Student: Which surface of the target, a YslB-like protein from Oenococcus, does this nanobody cover?
The target is: MKKDAFKNLSEIENNQTAFSLALLRDGILNDILSDDANDILYYAGKEVARQFYTKTLNGIQEFFNAAGWGTIEISSQKEDKETWLLSGEVVKIRHLATEDPAFFLEAGFLAQEIQQQTHRSTECSYQTDDKTRVIFTVYID
The starting nanobody is: QVQLVESGGGLVQAGGSLRLSCAASGFDVRYHNMYWYRQAPGKEREWVAAISFYGGTTEYADSVKGRFTISRDNAKNTVYLQMNSLKPEDTAVYYCYVIDERSYWGQGTQVTVSA

The two are predicted to dock like this:
């Protein structure tokens, strides 16, 4: 986590949920879990989806909003591949808190939700488009 | 590989019309949300219009609602932006945009609206 990021306390104060997420995920857990953090978060995301099966693509959007993960929308859908775009204030706040925030929790959630809806083996990767947007690619086998 | 090539820009007087085209290759526009953005000199790129891959639902920025229409021709793999009742503030470079595994932008086409 960037040490100078906390100097912007007024922005964090107005977005306490996003700061709490960044402190836990991008700061503390990342430091403690080190090289294992990404895989553990990805698996944890799948477990969240098992507990909160949304059943529909719109349900995924509603869950992201309720969980405070940002605004997500599907941007393309092919037989074996989907793309999803994550945006919103929480994404910006996480980038203020750390240089390269990880989105493996969200990726694991998407993979498991789509696997549950399609009954086909899935996995999900992501790349950061800029400091405000994340592109998830869901691969469906 | 994914490519977007915009065309149809030019100089037009206020109140006039232009039709922009975005010829897509490397993917099928049928399965992707497609977007138009624009960037005026000295300003940030702003969203203008979107058409969804499911049901053809369209959305517009408030500044262009009622004047601009996004559409697509799946057979030609092309997206259009019909711009009517053009105003000087519509002067910008217009970009076609799509997300596959990453963001893809066209080269842009200049639209200039004279008073």
């Amino acid at each position: 986590m960037k040490k100078d990021a906390f100097k912007n306390l007024s922005e964090i104060e107005n977005n306490q949920t996003a700061f709490s997420l960044a402190l836990l995920r991008d700061g503390i857990l990342n430091d403690i879990l080190s090289d294992d953090a990404n895989d553990i978060l990805y698996y944890a995301g799948k477990e969240v989806a098992r507990q909160f099966y949304t059943k529909t693509l719109n349900g995924i959007q509603e869950f992201f909003n309720a969980a405070g993960w940002g605004t997500i929308e599907i941007s393309s859908q092919k037989e074996d591949k989907e793309t999803w775009l994550l945006s919103g204030e929480v994404v910006k706040i996480r980038h203020l808190a750390t240089e390269d925030p990880a989105f493996f929790l969200e990726a694991g959630f998407l993979a498991q939700e789509i696997q549950q809806q399609t009954h086909r083996s899935t996995e999900c990767s992501y790349q950061t488009d800029d400091k405000t947007r994340v592109i998830f690619t869901v691969y469906i086998d | 590989q994914v490519q977007l090539v915009e065309s149809g820009g030019g100089l037009v007087q206020a109140g006039g019309s232009l039709r922009l085209s975005c010829a897509a290759s490397g993917f099928d526009v049928r399965y992707h949300n497609m977007y138009w953005y624009r960037q005026a000199p000295g300003k940030e790129r702003e969203w203008v219009a979107a058409i969804s891959f499911y049901g053809g639902t369209t959305e517009y920025a408030d500044s262009v609602k009622g004047r601009f229409t996004i559409s697509r021709d799946n057979a030609k793999n092309t997206v259009y932006l019909q711009m009517n009742s053009l105003k000087p503030e519509d002067t910008a470079v217009y970009y076609c945009y799509v997300i596959d595994e990453r963001s893809y932008w066209g080269q842009g086409t200049q639209v200039t609206v004279s008073a």

Tutor: Mainly a set of beta strands. Binder CDR1 and CDR2 lie against the target's I74 to Q77, while CDR3 reaches the hydrophobic L85 and I135 and the charged K78, K81, D129 and R133. Numbering is sequential along each chain, without an antibody scheme. Every structure and outcome here comes from computational prediction rather than measurement. Each mutant is compared with the baseline, the best design so far.

Student: Binder I99, in CDR3, rests against target S75, L85 and I135. Is it correct that I99→S outperforms the baseline?

Tutor: No, it is predicted to underperform, and the mutant cannot be placed reliably on the target. Serine is small and polar, so it probably leaves uncovered the hydrophobic patch that isoleucine fills. I99 stays.

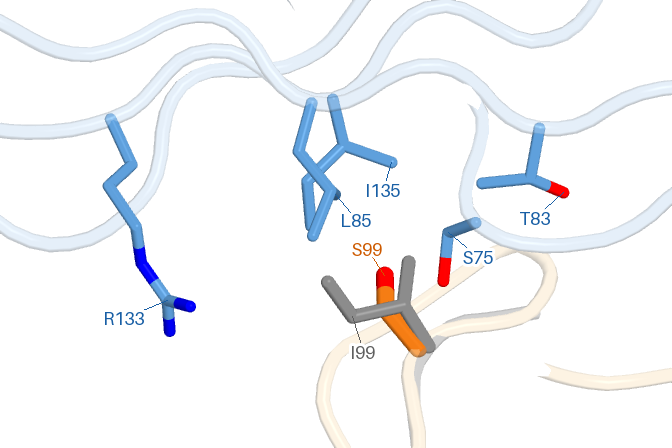
I99→S is shown near target S75, L85 and I135, with the old side chain gray, the new one orange and target residues blue. Dashes in these pictures mark polar contacts in a single prediction; some don't hold up in repeat predictions, and the text doesn't count them.

Student: Binder N33, in CDR1, hydrogen bonds to the backbone of target I74, and both touches S75 and pairs with it backbone to backbone. Is binding better after N33→S, or not?

Tutor: It is predicted to be worse. Serine keeps both interactions with S75, and binder I99 picks up a contact with target T83, but the bond to I74 disappears. Serine is probably too short to reach where asparagine's amide does.

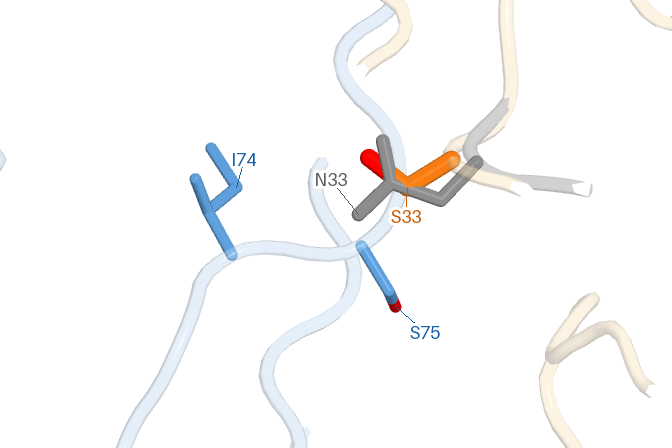
N33→S is shown beside target I74 and S75.

Student: Take N33 again, with its bonds to I74 and S75, plus binder D100 in CDR3, which forms salt bridges with target K78 and K81. Do N33→L and D100→E make the binder stick better?

Tutor: No, predicted binding is far worse, with no dependable bound structure. Leucine is close to asparagine in size but cannot make its side-chain hydrogen bond, while glutamate keeps the charge but moves it outward. Either could be responsible.

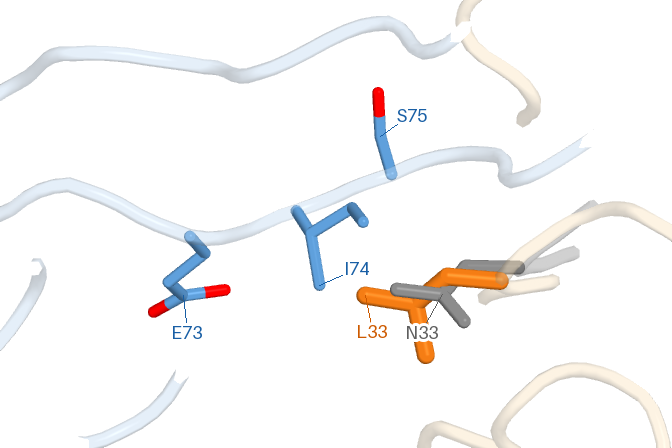
N33→L is shown with target E73, I74 and S75.

Student: Binder Y31, in CDR1, makes a backbone-to-backbone hydrogen bond with target Q77. Which way does binding move with Y31→L?

Tutor: Sharply downward in the prediction, and the binder's position becomes uncertain. Leucine offers the same backbone groups as tyrosine, so that contact doesn't explain the loss.

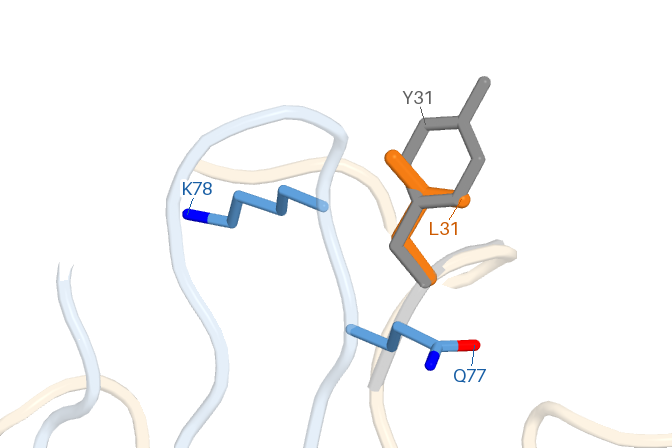
Y31→L, laid onto the earlier design's pose, is shown near target Q77 and K78.

Student: Binder F53, in CDR2, lies along target I74 to Q77, and N33 bonds to the same strand. Would a mutant with N33→F and F53→S outperform the baseline?

Tutor: It is predicted to underperform badly, with no trustworthy placement. A bulky ring replaces the amide at 33, and the broad, flat surface at 53 shrinks to a small polar group. Both plausibly spoil the fit to that strand, but their effects can't be separated.

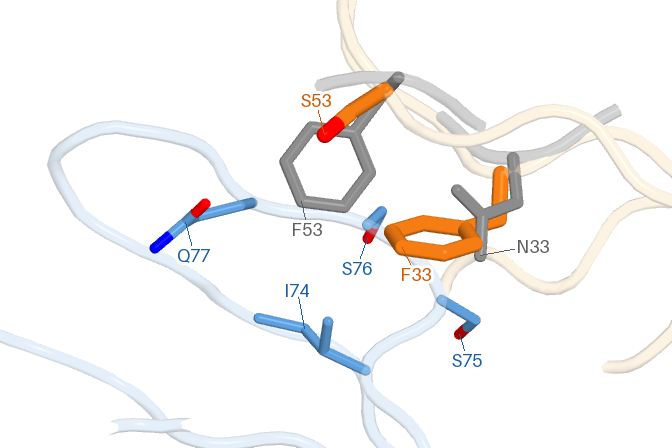
N33→F and F53→S are shown along target I74, S75, S76 and Q77.

Student: Binder E101, in CDR3, leans against target K81 and forms a salt bridge with it. Is binding better after E101→A?

Tutor: No, the prediction is much worse, and no convincing complex emerges. Alanine has neither the charge nor the reach to meet the lysine. This mutation comes alone, so it suggests that the glutamate is an anchor, even with the acidic D100 next door.

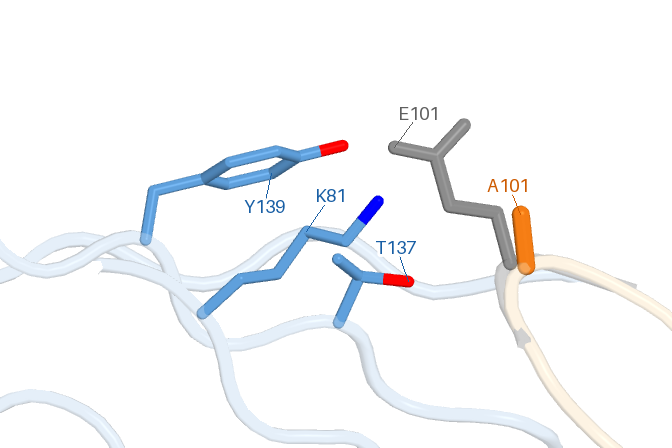
E101→A is shown near target K81, T137 and Y139.

Student: Back to binder N33 and its hydrogen bonds to target I74 and S75. Does N33→P help the binder stick?

Tutor: No, modelled binding is far worse, and the docking is unreliable. Proline lacks both the side-chain amide and a backbone NH, and it constrains the loop. That probably makes it a poor partner for the target's strand.

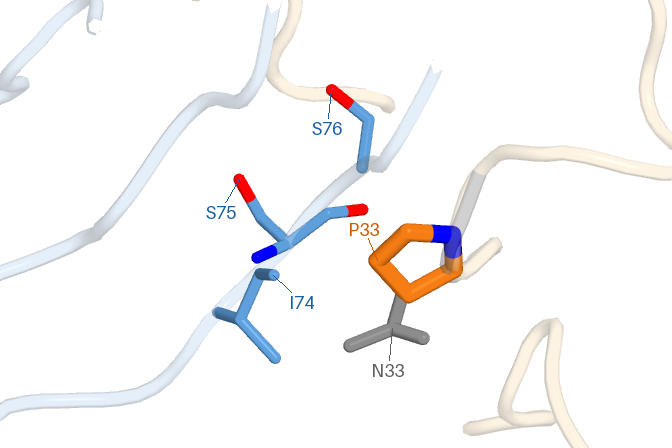
N33→P, laid onto the earlier design's pose, is shown by target I74, S75 and S76.

Student: Binder Y97, in CDR3, touches and hydrogen bonds to target R133, and D100 pairs with K78 and K81. In which direction do Y97→L and D100→N take binding?

Tutor: Steeply downward, as predicted, leaving no clear binding mode. Leucine has no polar group for the arginine, and asparagine removes the charge facing the lysines. Both are plausible causes. The starting design is still the baseline.

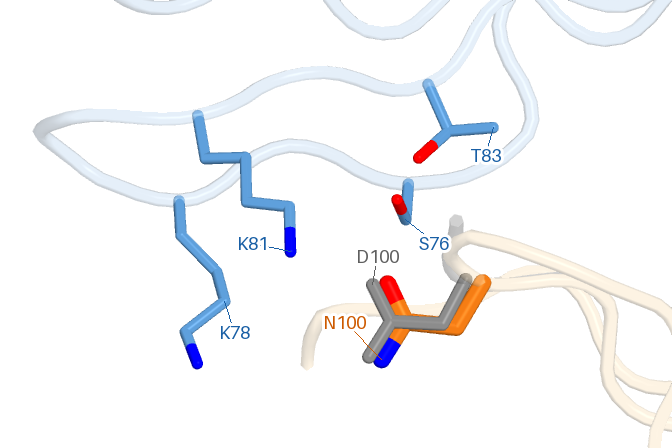
D100→N is shown with target S76, K78, K81 and T83.

Student: Binder Y54, in CDR2, only grazes target I74. Is it correct that Y54→Q outperforms the baseline?

Tutor: Correct, it is predicted to bind better. Glutamine brushes I74 and also L57, on a target helix. A flexible polar side chain may sit more comfortably at this rim than a large ring, though such light contacts don't really explain the gain. Y54→Q enters the baseline.

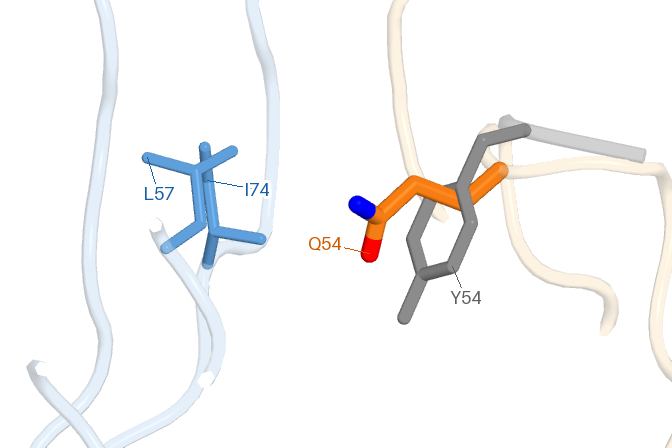
Y54→Q is shown near target L57 and I74.

Student: Binder Q54 now brushes L57 and I74, and binder S103, in CDR3, hydrogen bonds to target D129. Is binding better after Q54→I and S103→W, or not?

Tutor: It is predicted to be far worse. Isoleucine only skims I74. Tryptophan presses against target T128, D129 and I135 but loses the hydrogen bond, while binder Y35 gains one to target E73. Crowding an aspartate with a large ring while removing its polar partner could be costly, although Q54→I may contribute. Added contact is no guarantee of a better prediction.

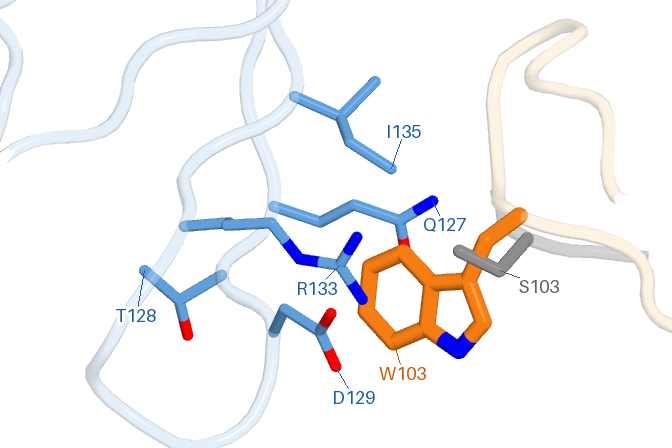
S103→W is shown with target T128, D129, R133 and I135.

Student: Binder D28, in CDR1, has no lasting contact with the target, and Q54 has its light touch on L57 and I74. Do D28→E and Q54→R make the binder stick better?

Tutor: No, predicted binding stays roughly where it was. E28 also stays clear of the target, while arginine settles against L57, presumably using its long aliphatic stem. That firmer contact brings no net gain in this pair, and the baseline is unchanged.

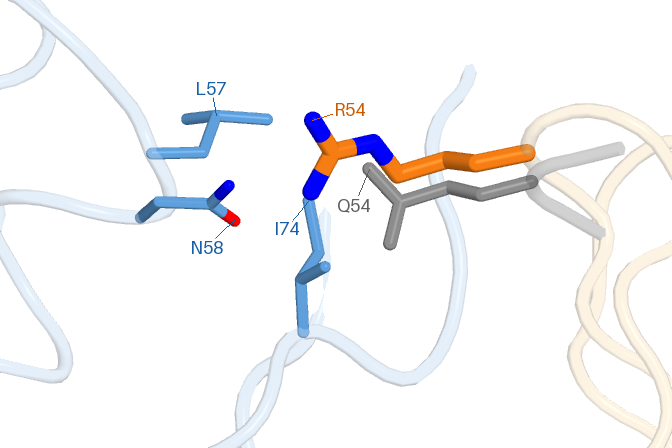
Q54→R is shown near target L57, N58 and I74.

Student: In this baseline, binder Y31 has its backbone bond to target Q77 and also rests on K78, while Y97 hydrogen bonds to R133. Which way does binding go with Y31→K and Y97→Q?

Tutor: Neither way: the prediction is about level. K31 keeps the backbone bond but loses the K78 contact, and Q97 only brushes target D129 and R133. New hydrogen bonds may compensate: binder Y35 to target E73, binder Y37 to R133, and a backbone bond between binder E101 and target Q127. So neither tyrosine appears indispensable, but neither mutation is carried forward.

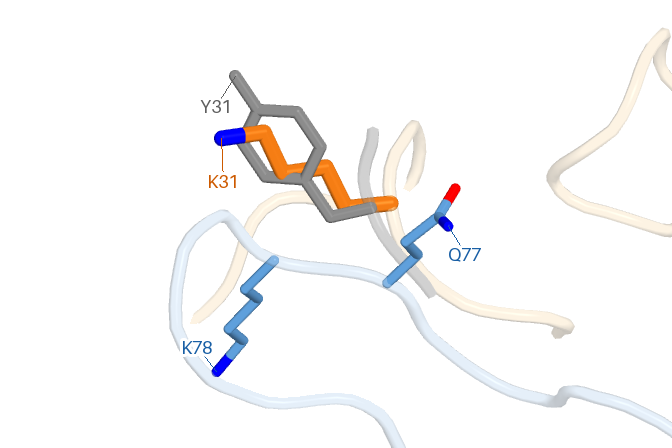
Y31→K is shown beside target Q77 and K78.

Student: Take binder D28, away from the target, and Y97, bonded to R133. Would D28→E with Y97→H outperform the baseline?

Tutor: Yes, it is predicted to outperform it. Histidine keeps the hydrogen bond to R133, and E28 still makes no stable contact. A smaller polar ring may meet the arginine more comfortably, but the contacts are essentially unchanged, and neither mutation appears alone. Both join the baseline.

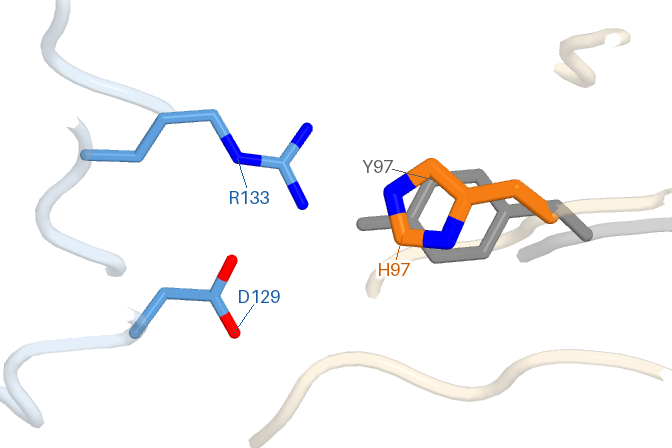
Y97→H is shown with target D129 and R133.

Student: Binder Y31 meets target Q77 and K78, and F53 spans I74 to Q77. Is binding better after Y31→W and F53→I?

Tutor: No, it is expected to be worse. W31 retains the backbone bond but loses the K78 contact, and I53 touches only S76. Binder D100 gains a salt bridge with K78, without making up the difference. A branched side chain probably covers the strand less well than a flat ring, though the tryptophan may share the blame. Y31 and F53 stay.

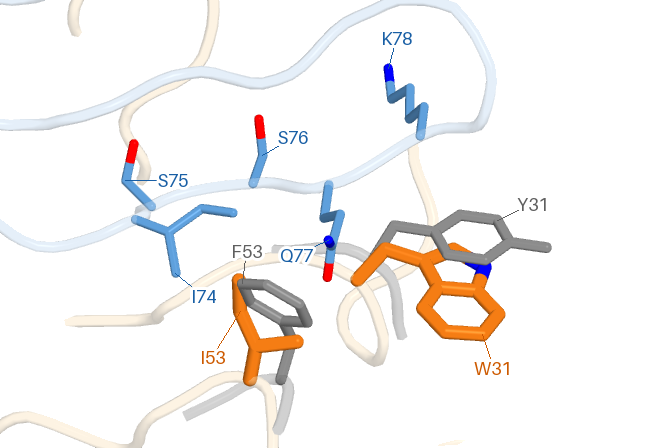
F53→I and Y31→W are shown along target I74 to K78.

Student: Binder H32, in CDR1, sits against target S76, and G55, in CDR2, has no persistent target contact. Do H32→Y and G55→D make the binder stick better?

Tutor: Yes, predicted binding improves, and both are kept. Tyrosine sits against the same S76, and D55 stays off the target. The larger ring might fit more snugly, or replacing glycine might steady the loop, but the contacts don't settle it.

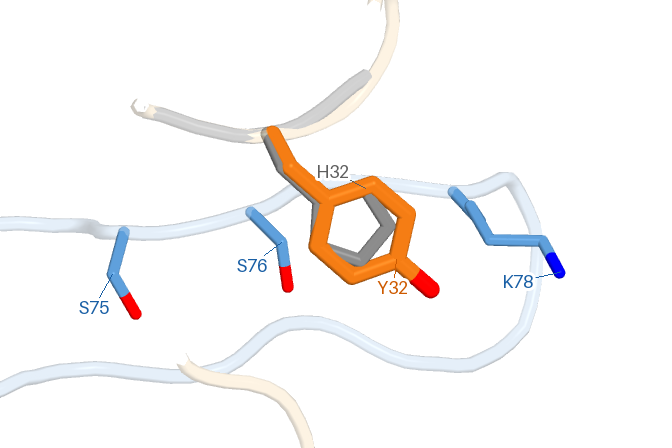
H32→Y is shown near target S75, S76 and K78.

Student: Which design is best overall?

Tutor: That one, carrying D28→E, H32→Y, Y54→Q, G55→D and Y97→H. It is predicted to bind far better than the starting nanobody, and its interface is modelled with confidence.
Its sequence is: QVQLVESGGGLVQAGGSLRLSCAASGFEVRYYNMYWYRQAPGKEREWVAAISFQDGTTEYADSVKGRFTISRDNAKNTVYLQMNSLKPEDTAVYYCHVIDERSYWGQGTQVTVSA

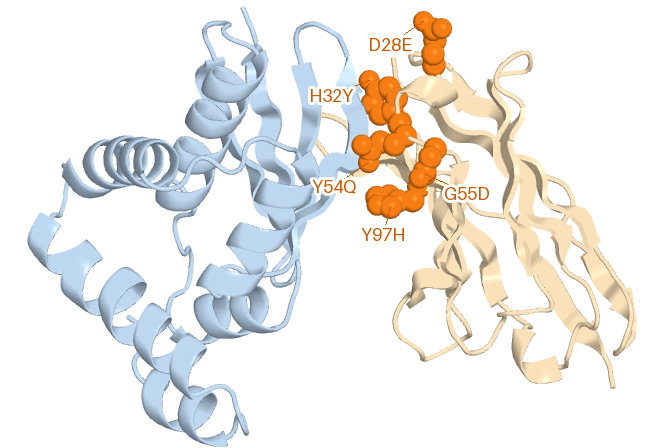
The whole final complex is shown with the target pale blue, the binder pale orange and the side chains that differ from the start as orange spheres.

Student: So what does this target want from a binder?

Tutor: Along the target's I74 to Q77 strand, the predictions favor backbone pairing from binder positions 31 and 33, an asparagine at 33 to reach the I74 backbone, and aromatic rings at 32 and 53. In CDR3, they favor hydrophobic I99 over target L85 and I135, with the acidic D100 and E101 facing K81. In the best design, E101 also touches target T137 and hydrogen bonds to Y139. Target R133 takes polar partners in binder H97, S103 and framework Y37, with S103 also bonding to D129. At the rim, glutamine is favored over tyrosine at 54.

The predictions argue against replacing N33, shrinking I99 to serine, stripping the charge from E101, or putting leucine at 31. With less certainty, because these come from paired mutations, they also discourage altering D100, removing the ring at 53, or adding bulk at 103.